A binding site on exposed β-strands poses a mixed chemical problem: a partner must cover hydrophobic side chains while leaving the charged groups beside them either paired or in water. The target here, a cell division inhibitor from Aureicoccus marinus, presents such a surface, with valines and a leucine lying near an arginine and a glutamate. The binder is a 115-residue nanobody.

Target sequence: MTIYHIESRLYLPISVHEAWDFLSSPANLLKITPSKVKFSMLQPKEEGFYEGQVFVYQLSPLPGFTTRWVSEISTIKPKEYFIDIQLAGPYKLWHHQHQIHPVDEGVEIRDLVHYALPMGLLGKLAQSLFIKKQLLETFRYREDKLKGFFGSLAGHKSHLTIQPLKTNG

Starting nanobody: EVQLVESGGGLVQTGDSLRLSCAASGSDISDSVVAWFRQAPGKQRELVARVMRDGSTKYADFAKVRFTISRDTAKQTVYLQMSSLRPEDTAVYYCAVIYRAQQYWGQGTQVTVSS

A model of the two together, with the target as the first chain:
Amino acid sequence: MTIYHIESRLYLPISVHEAWDFLSSPANLLKITPSKVKFSMLQPKEEGFYEGQVFVYQLSPLPGFTTRWVSEISTIKPKEYFIDIQLAGPYKLWHHQHQIHPVDEGVEIRDLVHYALPMGLLGKLAQSLFIKKQLLETFRYREDKLKGFFGSLAGHKSHLTIQPLKTNG
Amino acid sequence: EVQLVESGGGLVQTGDSLRLSCAASGSDISDSVVAWFRQAPGKQRELVARVMRDGSTKYADFAKVRFTISRDTAKQTVYLQMSSLRPEDTAVYYCAVIYRAQQYWGQGTQVTVSS
């Protein structure tokens, strides 16, 4: 099973508190997700943000194809990070860390994703032809929207890569 | 139509054990993620435990030693075995099931632990 790693680093001139409040809100996360990945919350949720909280989304990642994606907030460390995982959906594995790191005059927003695709060789082909490109576009859109809301931190350059995870053995 | 009905709650004393049951209908819990949550007055709902379709489990830190989630697919029932109960465990306990990528909730059962 090939595991891919997304790393995104983005620098914003806001406080840790502001970054946490924005990122720990599912409604705000929708504002930074491309409309072409049609994205709606199918179930009402109570207020709050807690470990074990589940979000059910309807995704249309390709024209004419609709699937549901169920995620769980598996771990929360307030004002530092939270992790969401896929409970049901199109990936074989999905593990997304949302990290906030203070820096001079602002924060670094770091997204670390590990994912795997189903179907072995067909999954590798789908990765090379479609999935990598779509995920890059999604995270670039996320970056652009966050900069639009909060501005950019001078002297820092964003970073976005998707590569297969290397094993040291 | 998926329906979940919890039972087994009640008033118990510190140190007691209690088993909660959740009868599921309209779904197949062998093809579901099943979970227990709890909510005390004035607090946010929190995960107690869940079990994935493949049998892997996750427990909250407060539950790791004292509570056990299980399921009986023949009876379509989810269980939460609670032991060494403490007043802090006082809450409404909710069964939840994710079936065909949709989450369903029971109405909850009250557990009250007195000193």
């Amino acid at each position: 099973m090939t595991i891919y790693h997304i790393e995104s680093r983005l620098y914003l001139p806001i406080s840790v508190h502001e970054a946490w409040d924005f990122l720990s809100s599912p409604a705000n996360l929708l504002k930074i997700t491309p409309s072409k990945v049609k994205f709606s919350m199918l179930q009402p949720k109570e207020e709050g943000f807690y470990e074990g909280q589940v979000f059910v989304y309807q995704l249309s990642p390709l024209p004419g194809f609709t699937t549901r994606w169920v995620s769980e907030i598996s771990t929360i460390k307030p004002k530092e990070y939270f992790i969401d995982i896929q409970l049901a959906g199109p990936y074989k594995l999905w593990h997304h860390q949302h990290q906030i790191h203070p820096v001079d005059e602002g924060v670094e927003i770091r997204d670390l994703v590990h994912y795997a695709l189903p179907m072995g060789l067909l999954g590798k082909l789908a990765q090379s032809l479609f999935i990598k490109k779509q995920l890059l576009e999604t995270f670039r859109y996320r970056e652009d929207k966050l900069k639009g809301f909060f501005g950019s931190l001078a002297g820092h350059k964003s970073h976005l890569t998707i590569q297969p995870l290397k094993t040291n053995g | 139509e998926v329906q979940l009905v919890e039972s087994g709650g009640g008033l118990v004393q510190t140190g007691d054990s209690l088993r909660l049951s959740c009868a599921a209908s309209g779904s197949d819990i062998s093809d579901s993620v099943v979970a227990w949550f709890r909510q005390a007055p004035g607090k946010q709902r929190e995960l107690v435990a869940r079990v994935m379709r493949d049998g892997s489990t996750k427990y909250a830190d407060f539950a790791k030693v004292r509570f056990t989630i299980s399921r009986d697919t023949a009876k379509q029932t989810v269980y939460l075995q609670m032991s060494s109960l403490r007043p802090e465990d006082t809450a409404v306990y909710y069964c939840a099931v994710i079936y065909r990528a949709q989450q369903y909730w029971g109405q909850g059962t009250q557990v009250t632990v007195s000193s």

All structures and binding changes described here are computed predictions, not measurements. Residues are numbered sequentially along each chain, without an antibody numbering scheme.

In the starting model, the nanobody's framework residues Phe37, Gln44, Arg45 and Leu47 meet the target between Glu46 and Gly52. From the binding loop CDR2, Arg50 forms a salt bridge with target Glu72, Met52 rests on target Leu87, and Lys58 hydrogen bonds to the backbone of target Ser74. CDR3 covers the target's Val54, Val70 and Arg68.

The first step combines V33S in CDR1 with A101G in CDR3, and is predicted to be strongly deleterious. Val33 only grazes target Leu87, while Ala101 lies against target Arg68. The variant cannot be placed reliably on the target, so its contacts are unknown. Both mutations remove nonpolar surface, and glycine may also loosen the loop, but their effects cannot be separated.

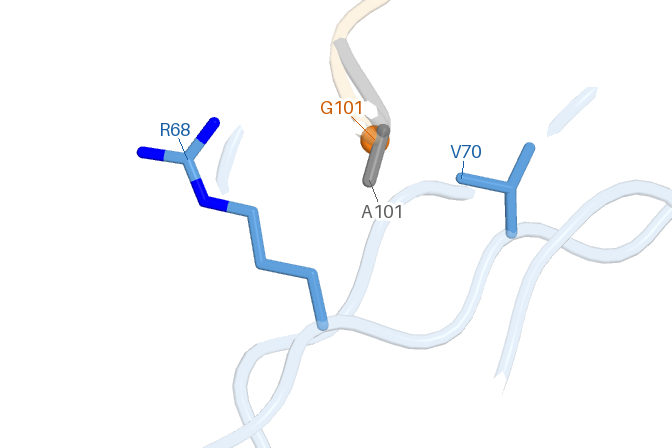
A101G is shown on the earlier design's pose near target Arg68 and Val70, with the old side chain gray, the new residue orange and target residues blue. In every panel, a dashed line is a polar contact in that particular model; the text goes by what most predictions agree on, which may be fewer bonds.

With V33A and Q103V, the nanobody underperforms the starting design in silico. Gln103, in CDR3, originally lies against target Val54, and no dependable binding geometry emerges after the change. Valine is more hydrophobic than glutamine but also shorter, so it may fail to reach this partner. Trimming Val33 beside target Leu87 could contribute as well.

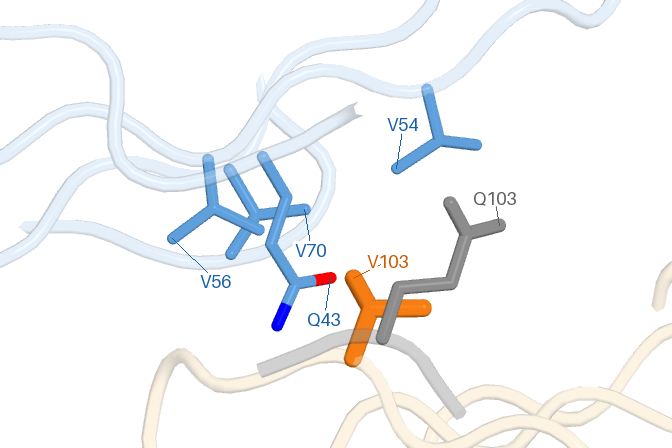
Q103V is shown with target Gln43, Val54, Val56 and Val70.

The single mutation A101Q is predicted to be neutral. Glutamine keeps alanine's contact with target Arg68 and extends to target Val70 and Ala88, while binder Arg50 gains contact with target Leu87. The cost of confining a flexible, polar side chain may offset the added packing. The starting design is retained.

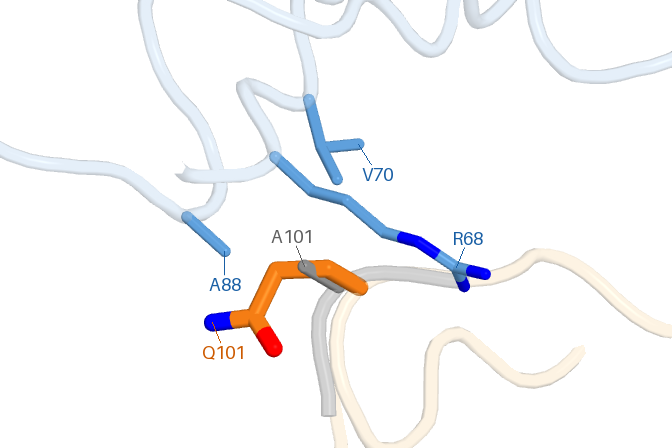
A101Q is shown with target Arg68, Val70 and Ala88.

Next come I98W and A101N, both in CDR3, and the variant underperforms by a wide margin in silico. Ile98 sits on the target's Val54 and Val70, a natural match of aliphatic surfaces. The variant has no trustworthy placement. Tryptophan may be too bulky for this space, although the polar asparagine introduced beside target Arg68 could share responsibility.

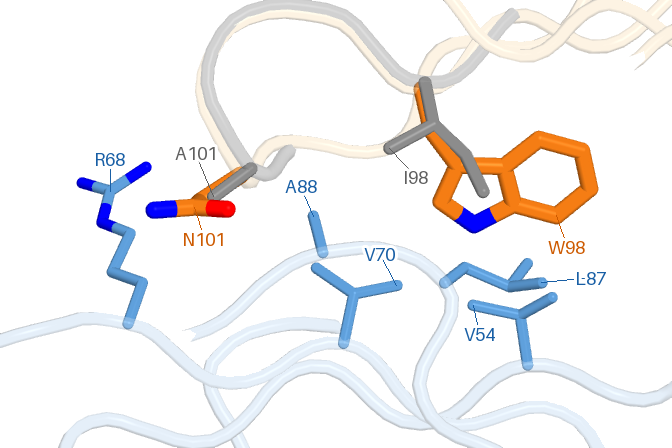
I98W and A101N are overlaid on the earlier pose, with target Val54, Arg68, Val70, Leu87 and Ala88.

In CDR2, R50W alone is predicted to be highly deleterious. Arg50 both lies against target Glu72 and pairs with its charge, which a neutral indole ring cannot do. The modelled complex becomes uncertain. Loss of the salt bridge is a reasonable explanation, though the bulk of the ring may also matter.

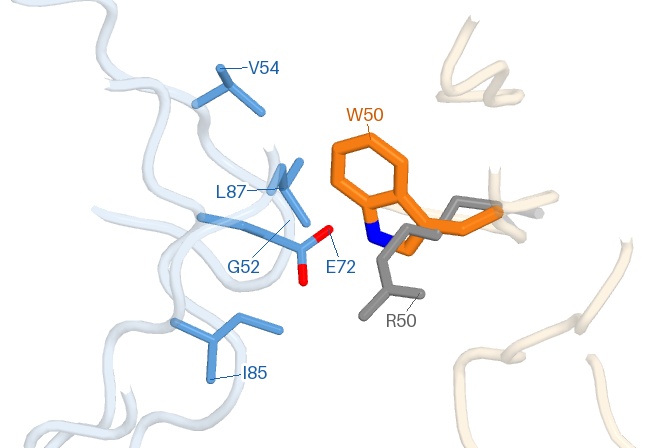
R50W is overlaid on the earlier pose, with target Gly52, Val54, Glu72, Ile85 and Leu87.

The CDR3 pair R100K and Q102Y outperforms the starting design in silico. Position 100 only brushes target Arg68, whether it holds arginine or lysine. At 102, glutamine's hydrogen bond to that arginine gives way to tyrosine packing against both target Gln43 and Arg68. A flat ring can cover the methylene groups of long polar side chains, which may explain the gain, but neither mutation is tested alone. Both are carried forward.

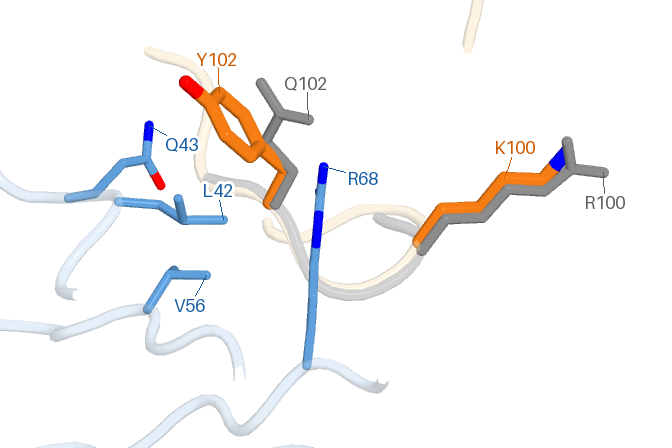
R100K and Q102Y are shown with target Leu42, Gln43, Val56 and Arg68.

Adding I98L and Q103L is predicted to be beneficial. Leu98 keeps isoleucine's contact with target Val70 but exchanges target Val54 for Leu87. Leu103, like the glutamine it replaces, touches target Val54 and makes a backbone hydrogen bond to target Gln43. Elsewhere, binder Gln44 gains contact with target Tyr50, while binder Arg50 and Tyr102 lose their packing against target Glu72 and Arg68, respectively. Together the leucines plausibly cover the hydrophobic patch better, and both enter the best design so far.

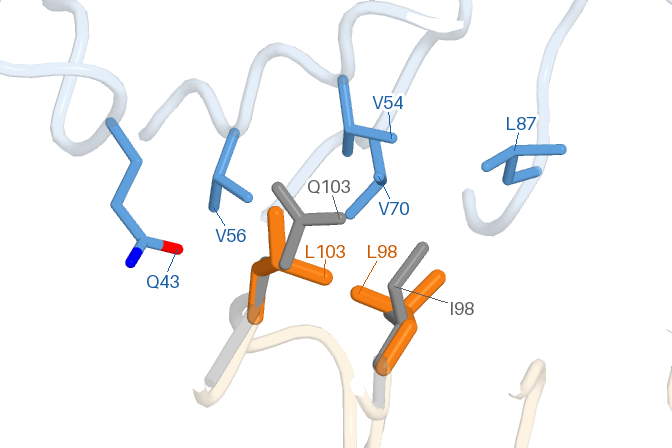
I98L and Q103L are shown with target Gln43, Val54, Val56, Val70 and Leu87.

A variant carrying K100R and Y102L greatly underperforms that design in silico. Leu102 contacts target Arg68, whereas the tyrosine lay on target Gln43. Arg100 gains a backbone hydrogen bond to target Arg68 as binder Ala101 loses its own, and binder Leu47 gains a main-chain hydrogen bond with target Glu51. The result is consistent with a useful aromatic ring at 102, although the rearranged loop contacts could also be costly.

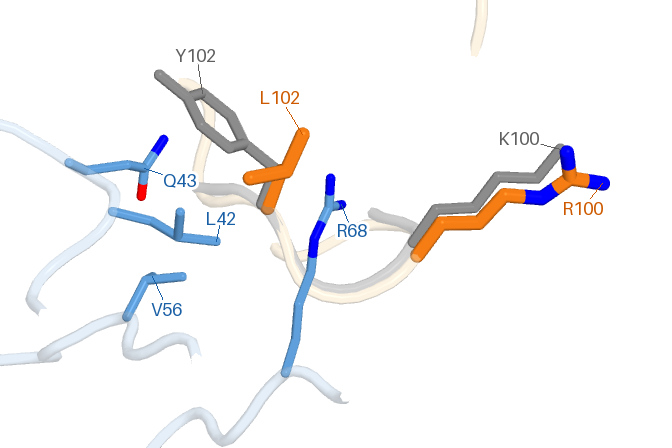
K100R and Y102L are shown with target Leu42, Gln43, Val56 and Arg68.

The next step pairs M52V with L103S and is predicted to be strongly deleterious. In the best design so far, Met52 covers target Leu87 and Leu103 covers target Val54; the variant finds no reliable position. Both replacements are shorter, and serine is polar, so they may uncover hydrophobic surface on both sides of the patch.

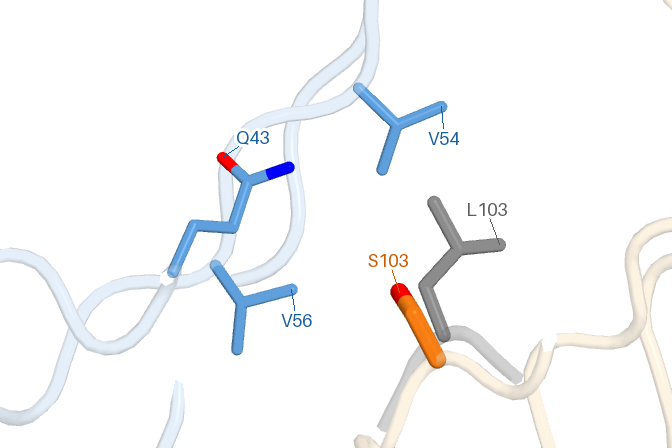
L103S is shown with target Gln43, Val54 and Val56.

When A101V is combined with L103Q, the design underperforms severely in silico. Ala101 lies against target Arg68 and also makes a backbone hydrogen bond to it, an arrangement that β-branched valine might distort. Returning to glutamine at 103 puts a more polar side chain beside target Val54. The variant's structure is too uncertain to confirm either explanation.

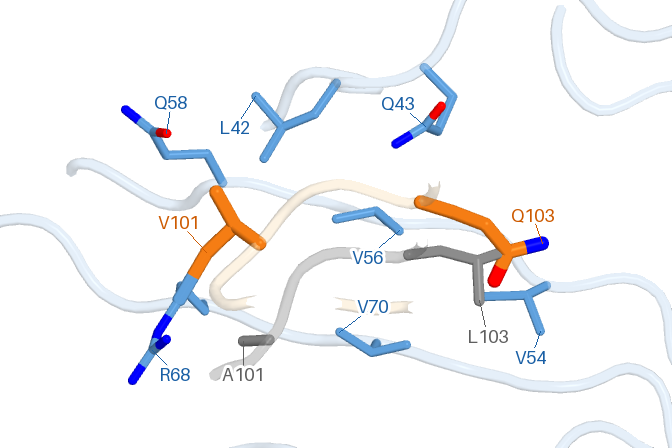
A101V and L103Q are shown with target residues including Gln43, Val54, Arg68 and Val70.

At the same positions, A101G and L103V are predicted to be highly deleterious. Glycine removes the methyl group that meets target Arg68, and valine shortens the reach toward target Val54. No credible complex is obtained. Each mutation has already appeared in another unfavorable pair, which raises suspicion of both without isolating either.

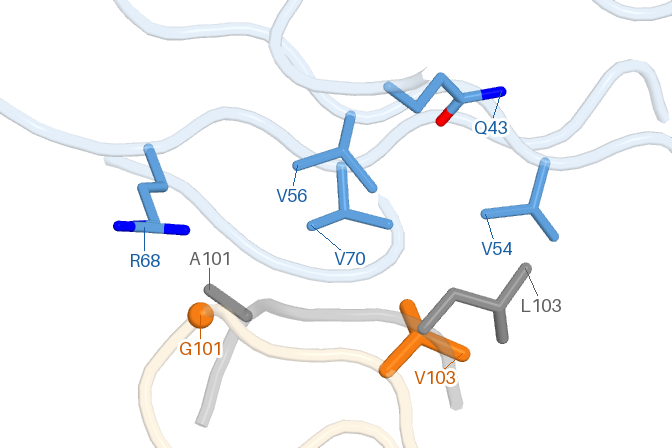
A101G and L103V are shown with target Gln43, Val54, Val56, Arg68 and Val70.

Introducing K58Y in CDR2 with A101L gives a variant that falls far below the best design so far in silico. Its contacts cannot be assigned. Tyrosine may be unable to reproduce the hydrogen bond from Lys58 to the backbone of target Ser74, and leucine may disturb the loop beside target Arg68. Size alone is an unlikely explanation at 101, since glutamine was tolerated there in the starting design.

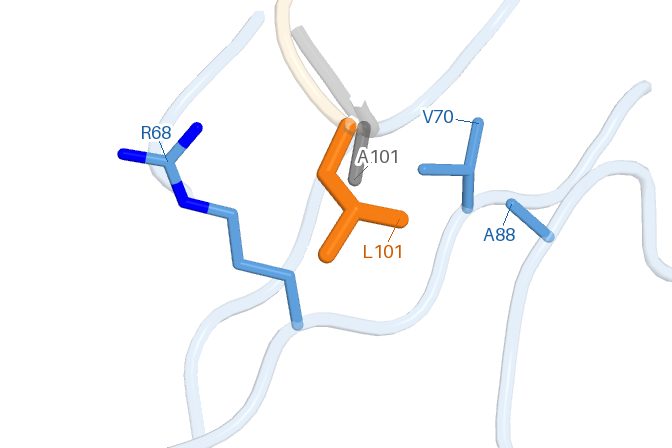
A101L is overlaid on the earlier pose, with target Arg68, Val70 and Ala88.

For Y102D together with L103V, the predicted effect is strongly deleterious. Tyr102 and Leu103 cover target Gln43 and Val54, respectively, and the binding geometry of the variant is unresolved. Aspartate might seem attractive near target Arg68, but it offers little packing surface and is costly to remove from water. Any benefit from its charge is apparently too small to rescue the pair.

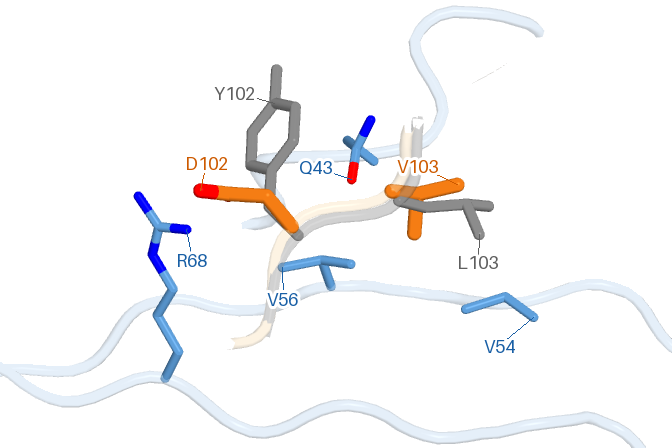
Y102D and L103V are overlaid on the earlier pose, with target Gln43, Val54, Val56 and Arg68.

In CDR1, V33Y alone outperforms the best design so far in silico. Val33 has no consistent target contact at this stage, whereas Tyr33 reaches target Leu87. The longer aromatic side chain probably adds to the cover that binder Met52 and Leu98 already give this leucine. Here the gain belongs to one mutation, and Tyr33 is kept.

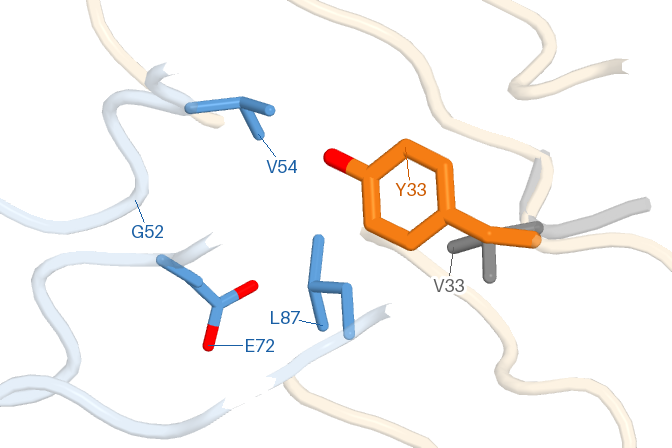
V33Y is shown with target Gly52, Val54, Glu72 and Leu87.

The combination of Y33R and L103Y is predicted to be highly deleterious. Arg33 still touches target Leu87, and adds a salt bridge to target Glu72 and a hydrogen bond to the backbone of target Gly52. Tyr103 stays on target Val54 but lacks the backbone hydrogen bond to target Gln43, and binder Tyr102 shifts from that glutamine to target Arg68. In the framework, Gln44 gains packing with target Gly48, and Arg45 a salt bridge with target Glu46. These contacts do not readily explain so large a loss, though a weaker hold on target Gln43 or repulsion between binder Arg33 and Arg50 may contribute.

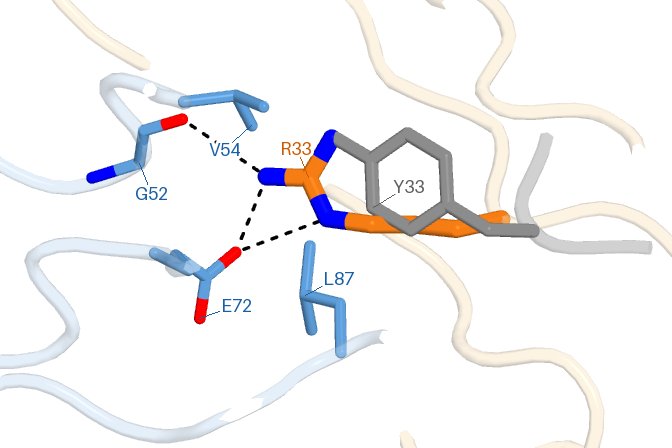
Y33R is shown with target Gly52, Val54, Glu72 and Leu87.

With K100Y in CDR3, the nanobody performs about as well in silico as the best design so far. Tyrosine, like lysine, makes only glancing contact with target Arg68, so the change in charge and shape probably occurs mostly in solvent. Lys100 stays.

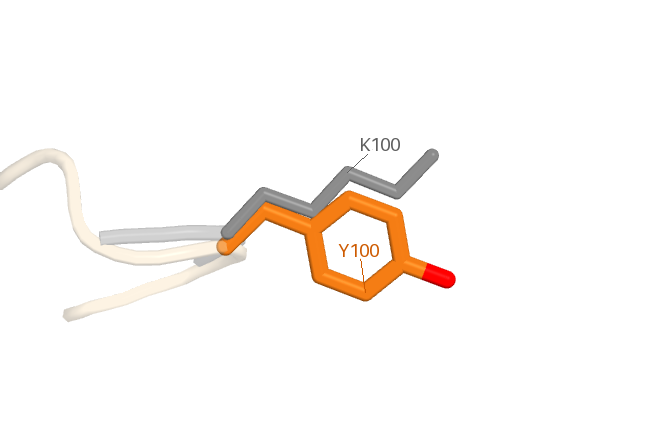
K100Y is shown with no target residue close enough to be drawn.

The best design overall carries V33Y, I98L, R100K, Q102Y and Q103L. It far outperforms the starting nanobody in silico, and its interface is predicted with confidence.

Final nanobody: EVQLVESGGGLVQTGDSLRLSCAASGSDISDSYVAWFRQAPGKQRELVARVMRDGSTKYADFAKVRFTISRDTAKQTVYLQMSSLRPEDTAVYYCAVLYKAYLYWGQGTQVTVSS

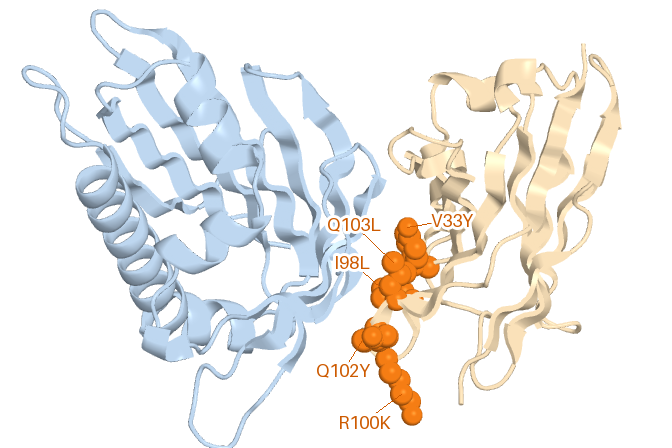
The whole final complex is shown with the target pale blue, the binder pale orange and the side chains that differ from the start as orange spheres.

The predictions favor a binder that covers the target's Val54, Val70 and Leu87 with hydrophobic side chains of suitable reach: tyrosine at 33, methionine at 52, and leucines at 98 and 103. Around this patch they favor Arg50 paired with target Glu72, an aromatic residue at 102 against target Gln43, and backbone hydrogen bonds from positions 101 and 103 to target Arg68 and Gln43. Binder Lys58 remains at the backbone of target Ser74, and framework residues 37, 44, 45 and 47 cover target Tyr50 and Gly52. Alanine suffices at 101, and position 100 accepts lysine or tyrosine.

The clearest change to avoid, by these predictions, is replacing Arg50 with a bulky neutral ring. Evidence from paired mutations also argues, less firmly, against tryptophan at 98, glycine or branched side chains at 101, loss of the ring at 102, and short, polar or aromatic replacements for Leu103. Extra contacts, even salt bridges, do not by themselves improve predicted binding at this site.